Scientist: What part of its target, the single-stranded DNA-binding protein from Frankiaceae, does this nanobody cover?

Colleague: A patch of neighbouring strands and the loops beside them. It mixes aromatic and greasy side chains with histidines, lysines and arginines, so both shape and charge matter.

Scientist: Here are the two chains we start from.
Target: MHGMIDCTIAGYVSHKVHIGDLRRRSGIWAAIPLGLRLPDRVTSEGVREGKMRYFTVKAYDNLATQVRDASLNIADWLVIRVADIQTNLWTDRENGRPRAGIDIIAASIEFRPDRDRVAHFTAGLTSSR
Starting nanobody: QVQLVESGGGSVQAGGSLRLSCAASGVISSIASLGWFRQAPGKQREFVAAIDVEDGSTYYADSVKGRFTITRDNAKNTMYLQMDSLKPEDTAVYYCNAYVIYEGGRADFYWGQGTQVTVSS

Predicted starting complex, target first:
């Protein structure tokens, strides 16, 4: 029996998508900066509050190639089905304090290149990190 | 890590101009893009403009195209946002942002503290 991640996130491309080569094996990665607008909430005083969250969505190999070829633009709306969540830990070289971050690993990506179309990209059977 | 310091905010009449500056320091060699976002009271932070460090490509939100110009001075590690034909709806706190990509594809977001821009009718 395997563990499960059942997670979908949606947001807009907040920055240019970046493509690079993997260091230790052949293959490519895509880094998709995603801004998520959380639903507004109303405080007990009736004031509307909203928050933004920013994540990097990572895609690898064949999914990364599809992302590259799609030529995503800033503000494109994406729906990401999450394959994995990877944590990163490091030490801030300037003050010696611990830092932490997360990468969201995509299983599939859906976006609308225009009002009338929806594109859907899926990681292949052999996708790897 | 990257530190970002904004300056150049202020108050101006509609139709006027302002120039924002963002000075970057720290581990700046890994910056992939620099940009400006803004947040008006009671609203979500929104994209304004960005510049790609590698090829110099620029990107603008539709609401500011033709009025705002982003530039970068590599020698000073400083980015600028020239804001012309300002409108009251441009009133917001403007944030400098850096998107940093390290070897192997790990990425981080860095934000400045923000600078207030107020455009009066």
């Amino acid at each position: 029996m395997h563990g499960m991640i059942d997670c979908t996130i949606a947001g807009y491309v907040s920055h240019k998508v970046h493509i690079g080569d993997l260091r230790r094996r052949s293959g490519i990665w895509a880094a998709i900066p995603l801004g998520l607008r959380l639903p507004d909430r109303v405080t007990s005083e009736g004031v509307r509050e909203g928050k933004m969250r920013y994540f990097t969505v990572k895609a690898y190999d064949n999914l990364a190639t599809q992302v590259r070829d799609a030529s995503l633009n800033i503000a494109d709306w994406l729906v990401i089905r999450v394959a994995d969540i990877q944590t990163n830990l490091w030490t801030d070289r300037e003050n010696g304090r611990p830092r932490a971050g997360i990468d969201i690993i995509a299983a599939s990506i859906e976006f609308r290149p225009d009002r009338d179309r929806v594109a859907h990209f899926t990681a292949g059977l052999t996708s790897s990190r | 890590q990257v530190q970002l310091v904004e300056s150049g905010g202020g108050s101006v009449q509609a139709g006027g101009s302002l120039r924002l500056s963002c000075a970057a320091s720290g581990v700046i060699s890994s910056i992939a893009s620099l940009g400006w976002f803004r947040q008006a009271p009671g609203k979500q932070r929104e994209f304004v403009a960005a510049i790609d460090v590698e090829d110099g490509s620029t990107y603008y939100a539709d609401s500011v195209k033709g009025r705002f110009t982003i530039t970068r001075d590599n020698a000073k590690n400083t980015m600028y946002l020239q804001m012309d034909s300002l409108k009251p709806e441009d009133t917001a706190v403007y944030y400098c942002n850096a998107y940093v990509i390290y070897e192997g594809g790990r990425a981080d977001f860095y934000w400045g503290q923000g600078t207030q821009v107020t455009v009066s009718s």

Colleague: In the starting model, CDR3 does most of the work, running from Asn97 to Phe109 of the binder across the target's His15, Pro33, Tyr54 and Trp90. Everything we discuss, structures and outcomes alike, is computed; no experiment has checked any of it.

Scientist: The first round pairs two mutations, S33I in CDR1 and E103D in CDR3. Ser33 only grazes the target's His15, while Glu103 forms a salt bridge with the target's Arg23. What happens?

Colleague: A large predicted loss, so the starting design remains the best design so far. The model no longer settles on a docked pose it trusts, so there are no new contacts to read. A bulky, greasy isoleucine may sit badly beside His15, but the pair can't tell us which mutation is responsible.

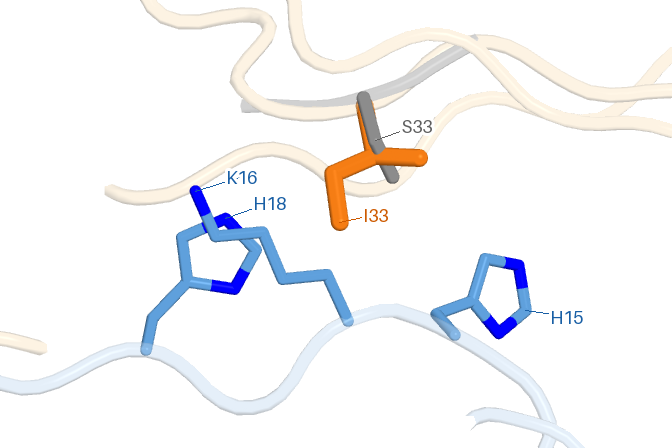
Close-up of S33I laid onto the earlier design's pose, with the old side chain in gray, the new one in orange and the target's His15, Lys16 and His18 in blue. Only one of the repeated predictions is pictured each time, with dashes for its possible hydrogen bonds; the description keeps to bonds found in a majority of the models.

Scientist: Next is F109R, near the end of CDR3. Phe109 lies against His15, Pro33, Tyr54 and Phe55 of the target. Can arginine take over there?

Colleague: Not according to the model: it is a large predicted loss, again without a trustworthy pose, and the mutation is dropped. Arginine probably brings an unwelcome positive charge into a spot lined by proline and aromatic rings.

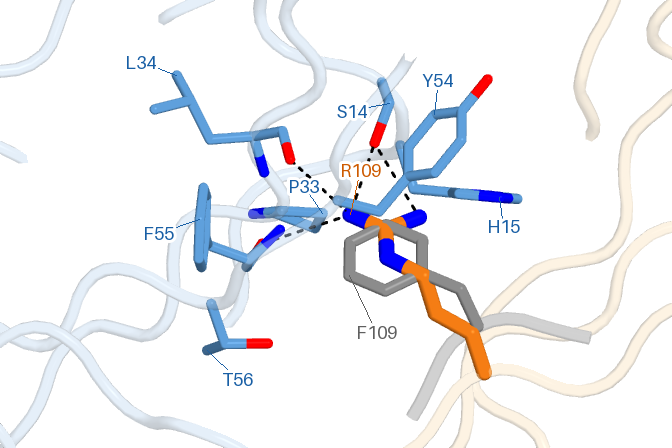
Close-up of F109R, with the target's Ser14, His15, Pro33, Leu34, Tyr54, Phe55 and Thr56.

Scientist: Then Y59F in CDR2 together with G105N in CDR3. Tyr59 rests on the target's Ile74, and Gly105 makes only light contact with Trp29, Ala31 and Lys58. How does the pair fare?

Colleague: It gives a predicted loss, and neither mutation is kept. Phe59 still rests on Ile74. Asn105 reaches Trp29 and hydrogen-bonds to Lys58, yet Glu103 loses its contact with Arg23 and Asn97 its packing against His15. Those losses may outweigh the new bonds, though the two mutations can't be separated.

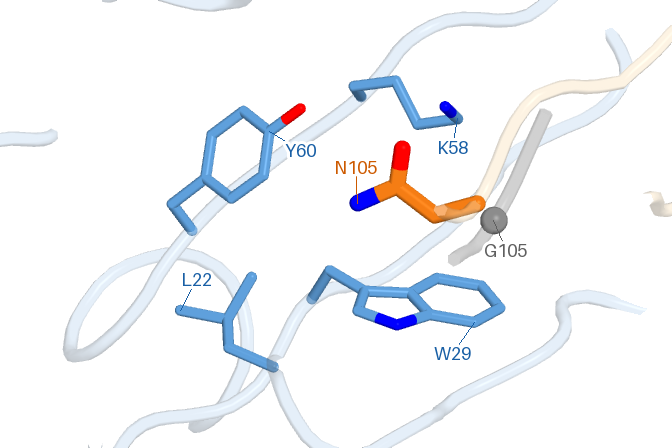
Close-up of G105N, with the target's Leu22, Trp29, Lys58 and Tyr60.

Scientist: The following round is E103F alone. Glu103 still has its salt bridge with Arg23 in the best design so far. Could an aromatic ring do the same job?

Colleague: The result is a predicted loss, so Glu103 stays. Phe103 keeps touching Arg23, and the binder's Ser33 even picks up a hydrogen bond to His15. But phenylalanine has no charge to pair with arginine, which is the likely cost.

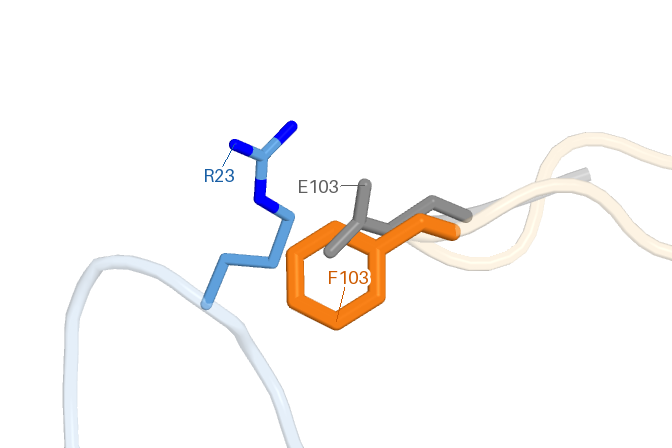
Close-up of E103F, with the target's Arg23.

Scientist: Now Y99G and I101V, both in CDR3. Tyr99 lies against His15, His18 and Pro33 and hydrogen-bonds to Thr56; Ile101 leans on His18. What if both side chains are trimmed?

Colleague: The model predicts a large loss and finds no pose it can trust, so both originals stay. Glycine has no side chain to replace the tyrosine ring, which is probably a serious gap, although the effect of I101V alone remains unknown.

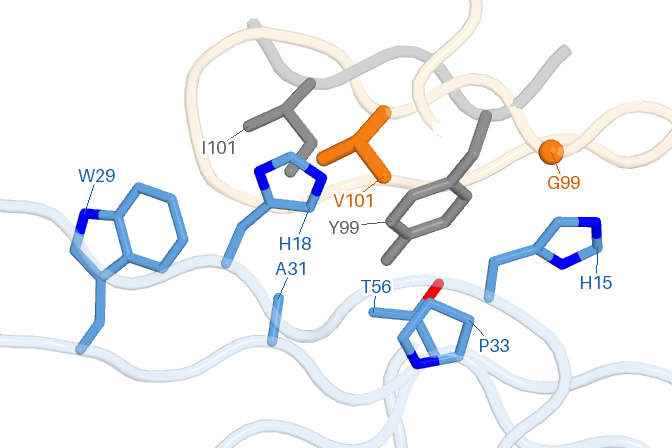
Close-up of Y99G and I101V, with the target's His15, His18, Trp29, Ala31, Pro33 and Thr56.

Scientist: The same position comes up again with Y99W, on its own this time. Does a larger ring fit where tyrosine touches His15, His18 and Pro33 and bonds to Thr56?

Colleague: It does in the model: this is a predicted gain, and Y99W is carried forward. Trp99 keeps all of those contacts and adds Ala31. Ser33 now packs against His15 and hydrogen-bonds to it, while Asp52 trades its salt bridge with Lys16 for a hydrogen bond to His18. The wider aromatic surface is the plausible reason.

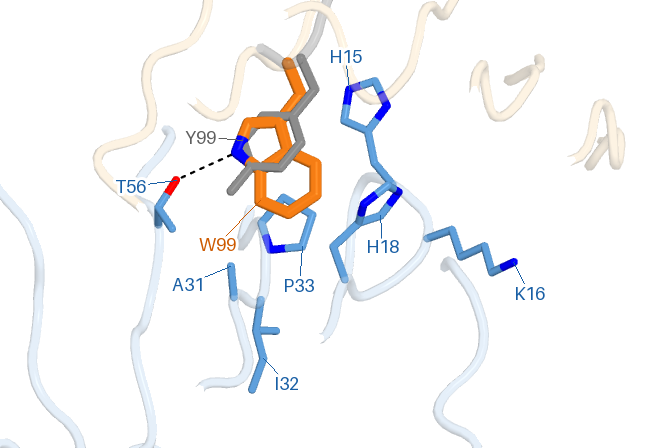
Close-up of Y99W, with the target's His15, Lys16, His18, Ala31, Ile32, Pro33 and Thr56.

Scientist: On top of Trp99 come N97S and F109Q. Asn97 hydrogen-bonds to His15, and Phe109 covers Pro33, Tyr54 and Phe55. What do the two smaller or more polar side chains do?

Colleague: Together they bring another predicted gain and become part of the best design so far. Ser97 keeps the bond to His15. Gln109 still touches Pro33 and Tyr54, and now hydrogen-bonds to Ser14 and to the backbone of Leu34 and Phe55. The whole pose shifts, too, so that framework Gly42 bonds through its own backbone to Arg37 and Glu49. Glutamine's uncharged polar end probably suits this spot, but the credit belongs to the pair.

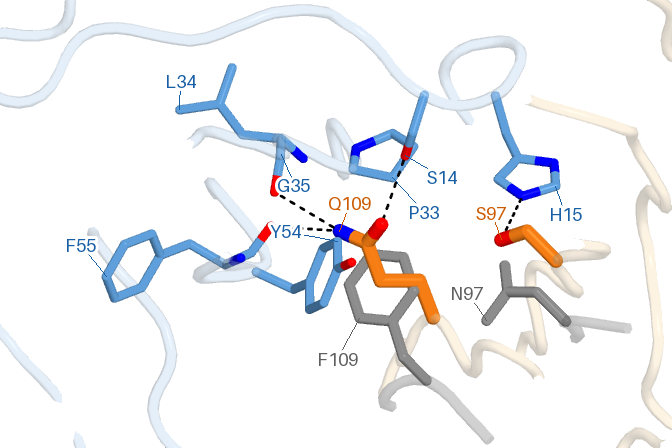
Close-up of F109Q and N97S, with the target's Ser14, His15, Pro33, Leu34, Gly35, Tyr54 and Phe55.

Scientist: The next pair is I101F and Q109N. Ile101 leans on His18, and Gln109 has the hydrogen bonds you just described. Is a bigger ring at one site and a shorter amide at the other tolerated?

Colleague: The prediction is a large loss with no dependable pose, and the pair is set aside. Asparagine is one carbon shorter than glutamine and may not reach the same partners. Still, phenylalanine at 101 could be equally to blame.

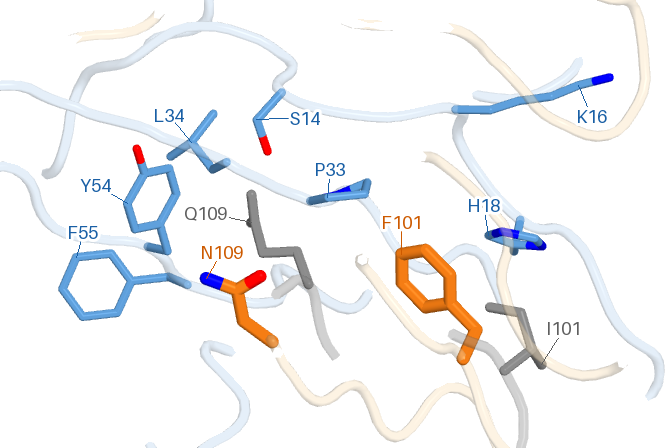
Close-up of Q109N and I101F, with the target's Ser14, Lys16, His18, Pro33, Leu34, Tyr54 and Phe55.

Scientist: S33I returns, now without a partner. In the best design so far, Ser33 both packs against His15 and hydrogen-bonds to it. Does the isoleucine do better alone?

Colleague: No, it is a large predicted loss by itself, and the docked pose is again unreliable. Ser33 stays. Isoleucine's side chain cannot hydrogen-bond to His15, and it is bulkier as well, so this exchange looks poor on plain chemical grounds.

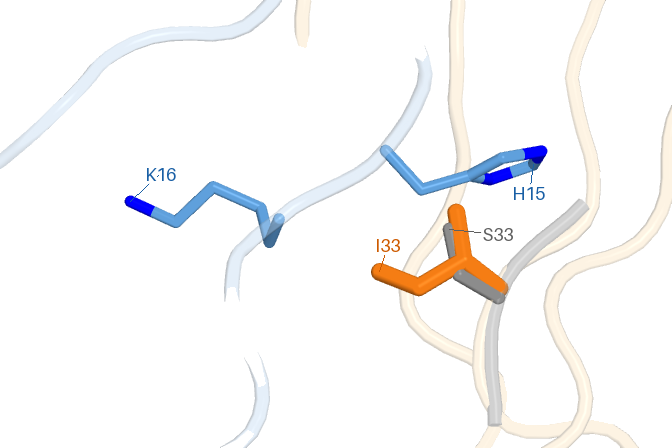
Close-up of S33I laid onto the earlier design's pose, with the target's His15 and Lys16.

Scientist: What about R106W in CDR3? Arg106 lies against the target's Trp90, so this would set one tryptophan near another.

Colleague: That comes out as a predicted loss, and Arg106 is retained. Trp106 turns up against Asn88 and Asp103 of the target instead of Trp90, and framework Gln44 loses a hydrogen bond to the backbone of Arg37. Giving up arginine's positive charge near Asp103 may be part of the cost.

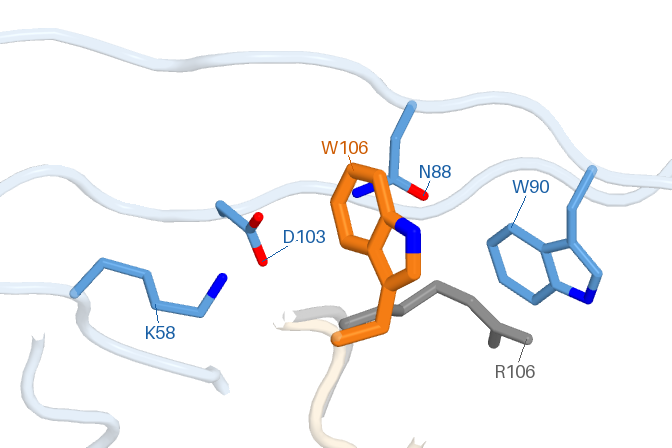
Close-up of R106W, with the target's Lys58, Asn88, Trp90 and Asp103.

Scientist: Back to Ile101, which rests on His18. This round tests I101E alone. Could an acid pair with the histidine?

Colleague: The model doesn't support that. It shows a large predicted loss and no pose worth trusting, so Ile101 stays. A charged side chain is likely a poor substitute for a greasy one here.

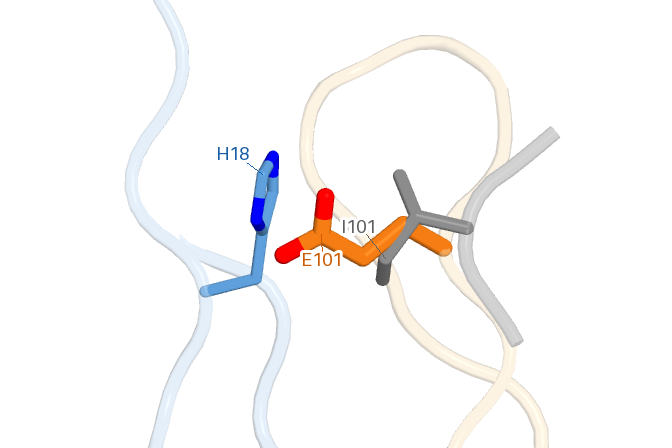
Close-up of I101E laid onto the earlier design's pose, with the target's His18.

Scientist: Then G105M. Gly105 offers only its backbone, which hydrogen-bonds to Lys58. What does a long, greasy side chain add?

Colleague: A predicted gain, so G105M joins the best design so far. Met105 keeps the backbone bond to Lys58 and now covers Trp29. Two framework contacts go, from Gln44 to the backbone of Arg37 and from Arg45 to Tyr12. Greasy contact with the tryptophan probably more than repays them.

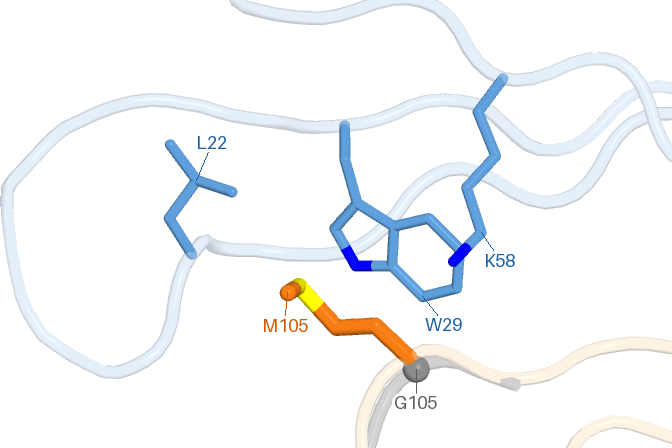
Close-up of G105M, with the target's Leu22, Trp29 and Lys58.

Scientist: Next, S97Y. Ser97 is small and hydrogen-bonds to His15. Would a tyrosine gain more surface there?

Colleague: It touches more, lying against both Ser14 and His15, yet the outcome is a large predicted loss and Ser97 remains. The hydrogen bond to His15 is gone, and tyrosine is probably too bulky for this place.

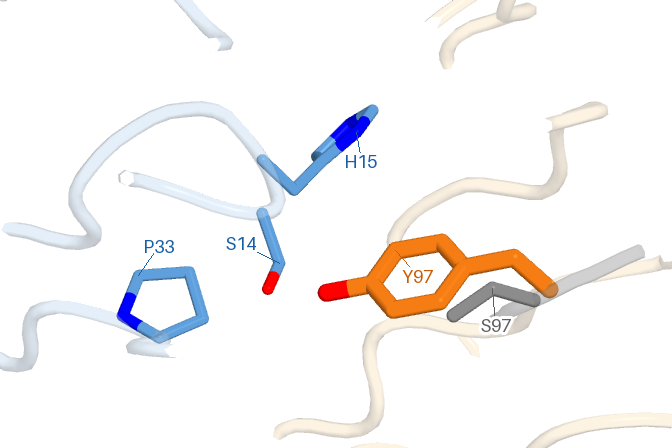
Close-up of S97Y, with the target's Ser14, His15 and Pro33.

Scientist: E54K, in CDR2, reverses a charge. Glu54 has no steady contact with the target. Does that matter?

Colleague: There is no real predicted change, and the mutation is not adopted. Lys54 has no steady contact either; the one new touch is framework Phe47 against Ala75. With nothing close by, the charge has little to act on.

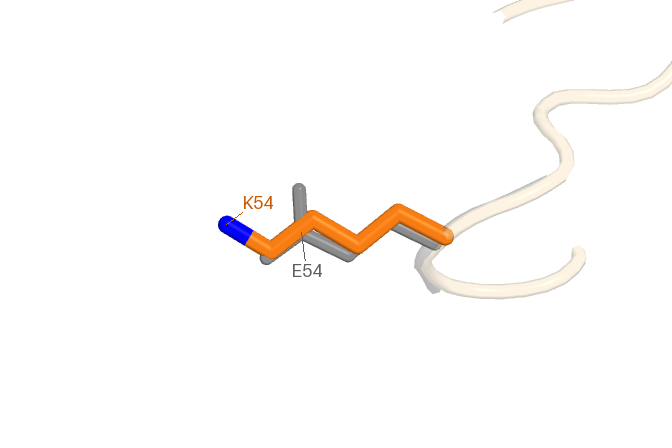
Close-up of E54K, where no target residue is close enough to be drawn.

Scientist: And A32V in CDR1? Ala32 has also lacked a steady contact since the pose shifted.

Colleague: Again the prediction is level, and Ala32 stays. Val32 finds no steady partner, so the small increase in bulk appears to go unused.

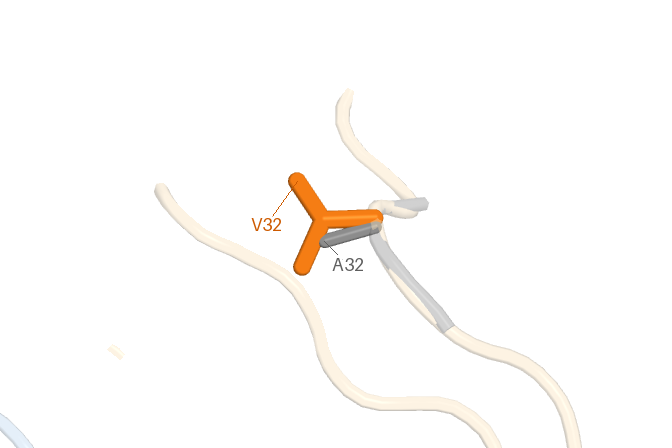
Close-up of A32V, where no target residue is close enough to be drawn.

Scientist: So which design comes out on top?

Colleague: The one carrying Y99W, N97S, F109Q and G105M, a large predicted gain over the start.
Final nanobody: QVQLVESGGGSVQAGGSLRLSCAASGVISSIASLGWFRQAPGKQREFVAAIDVEDGSTYYADSVKGRFTITRDNAKNTMYLQMDSLKPEDTAVYYCSAWVIYEGMRADQYWGQGTQVTVSS

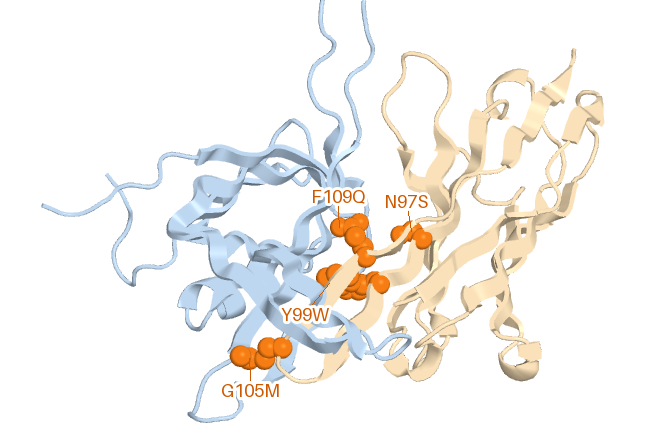
The whole final complex, with the target in pale blue, the binder in pale orange and the side chains that differ from the start as orange spheres.

Scientist: What does this target want from a binder, then?

Colleague: The predictions favor a broad aromatic at 99, where tryptophan lies against His15, Ala31, Ile32 and Pro33. Around His15 they favor small, polar side chains: serine at 33 and at 97, with isoleucine at 33 and tyrosine at 97 both costly.

Scientist: And the rest of CDR3?

Colleague: Keep isoleucine at 101, against His18. Glutamate clearly fails there in the model, while valine and phenylalanine were only tried in losing pairs. At 103 an acid is favored over phenylalanine; in the final model Glu103 pairs with Arg93 rather than Arg23. Aspartate remains unresolved, since it came with S33I, which is costly alone. At 105, methionine suits Trp29, and at 106, arginine is preferred to tryptophan beside Trp90.

Scientist: That leaves 109.

Colleague: Glutamine looks suitable, bonding to Ser14 and to the backbone of Leu34 and Phe55, but it arrived with N97S, so its own share is uncertain. Arginine is one to avoid. Positions 32 and 54 carry little of the interface, so the single changes tried there neither help nor hurt.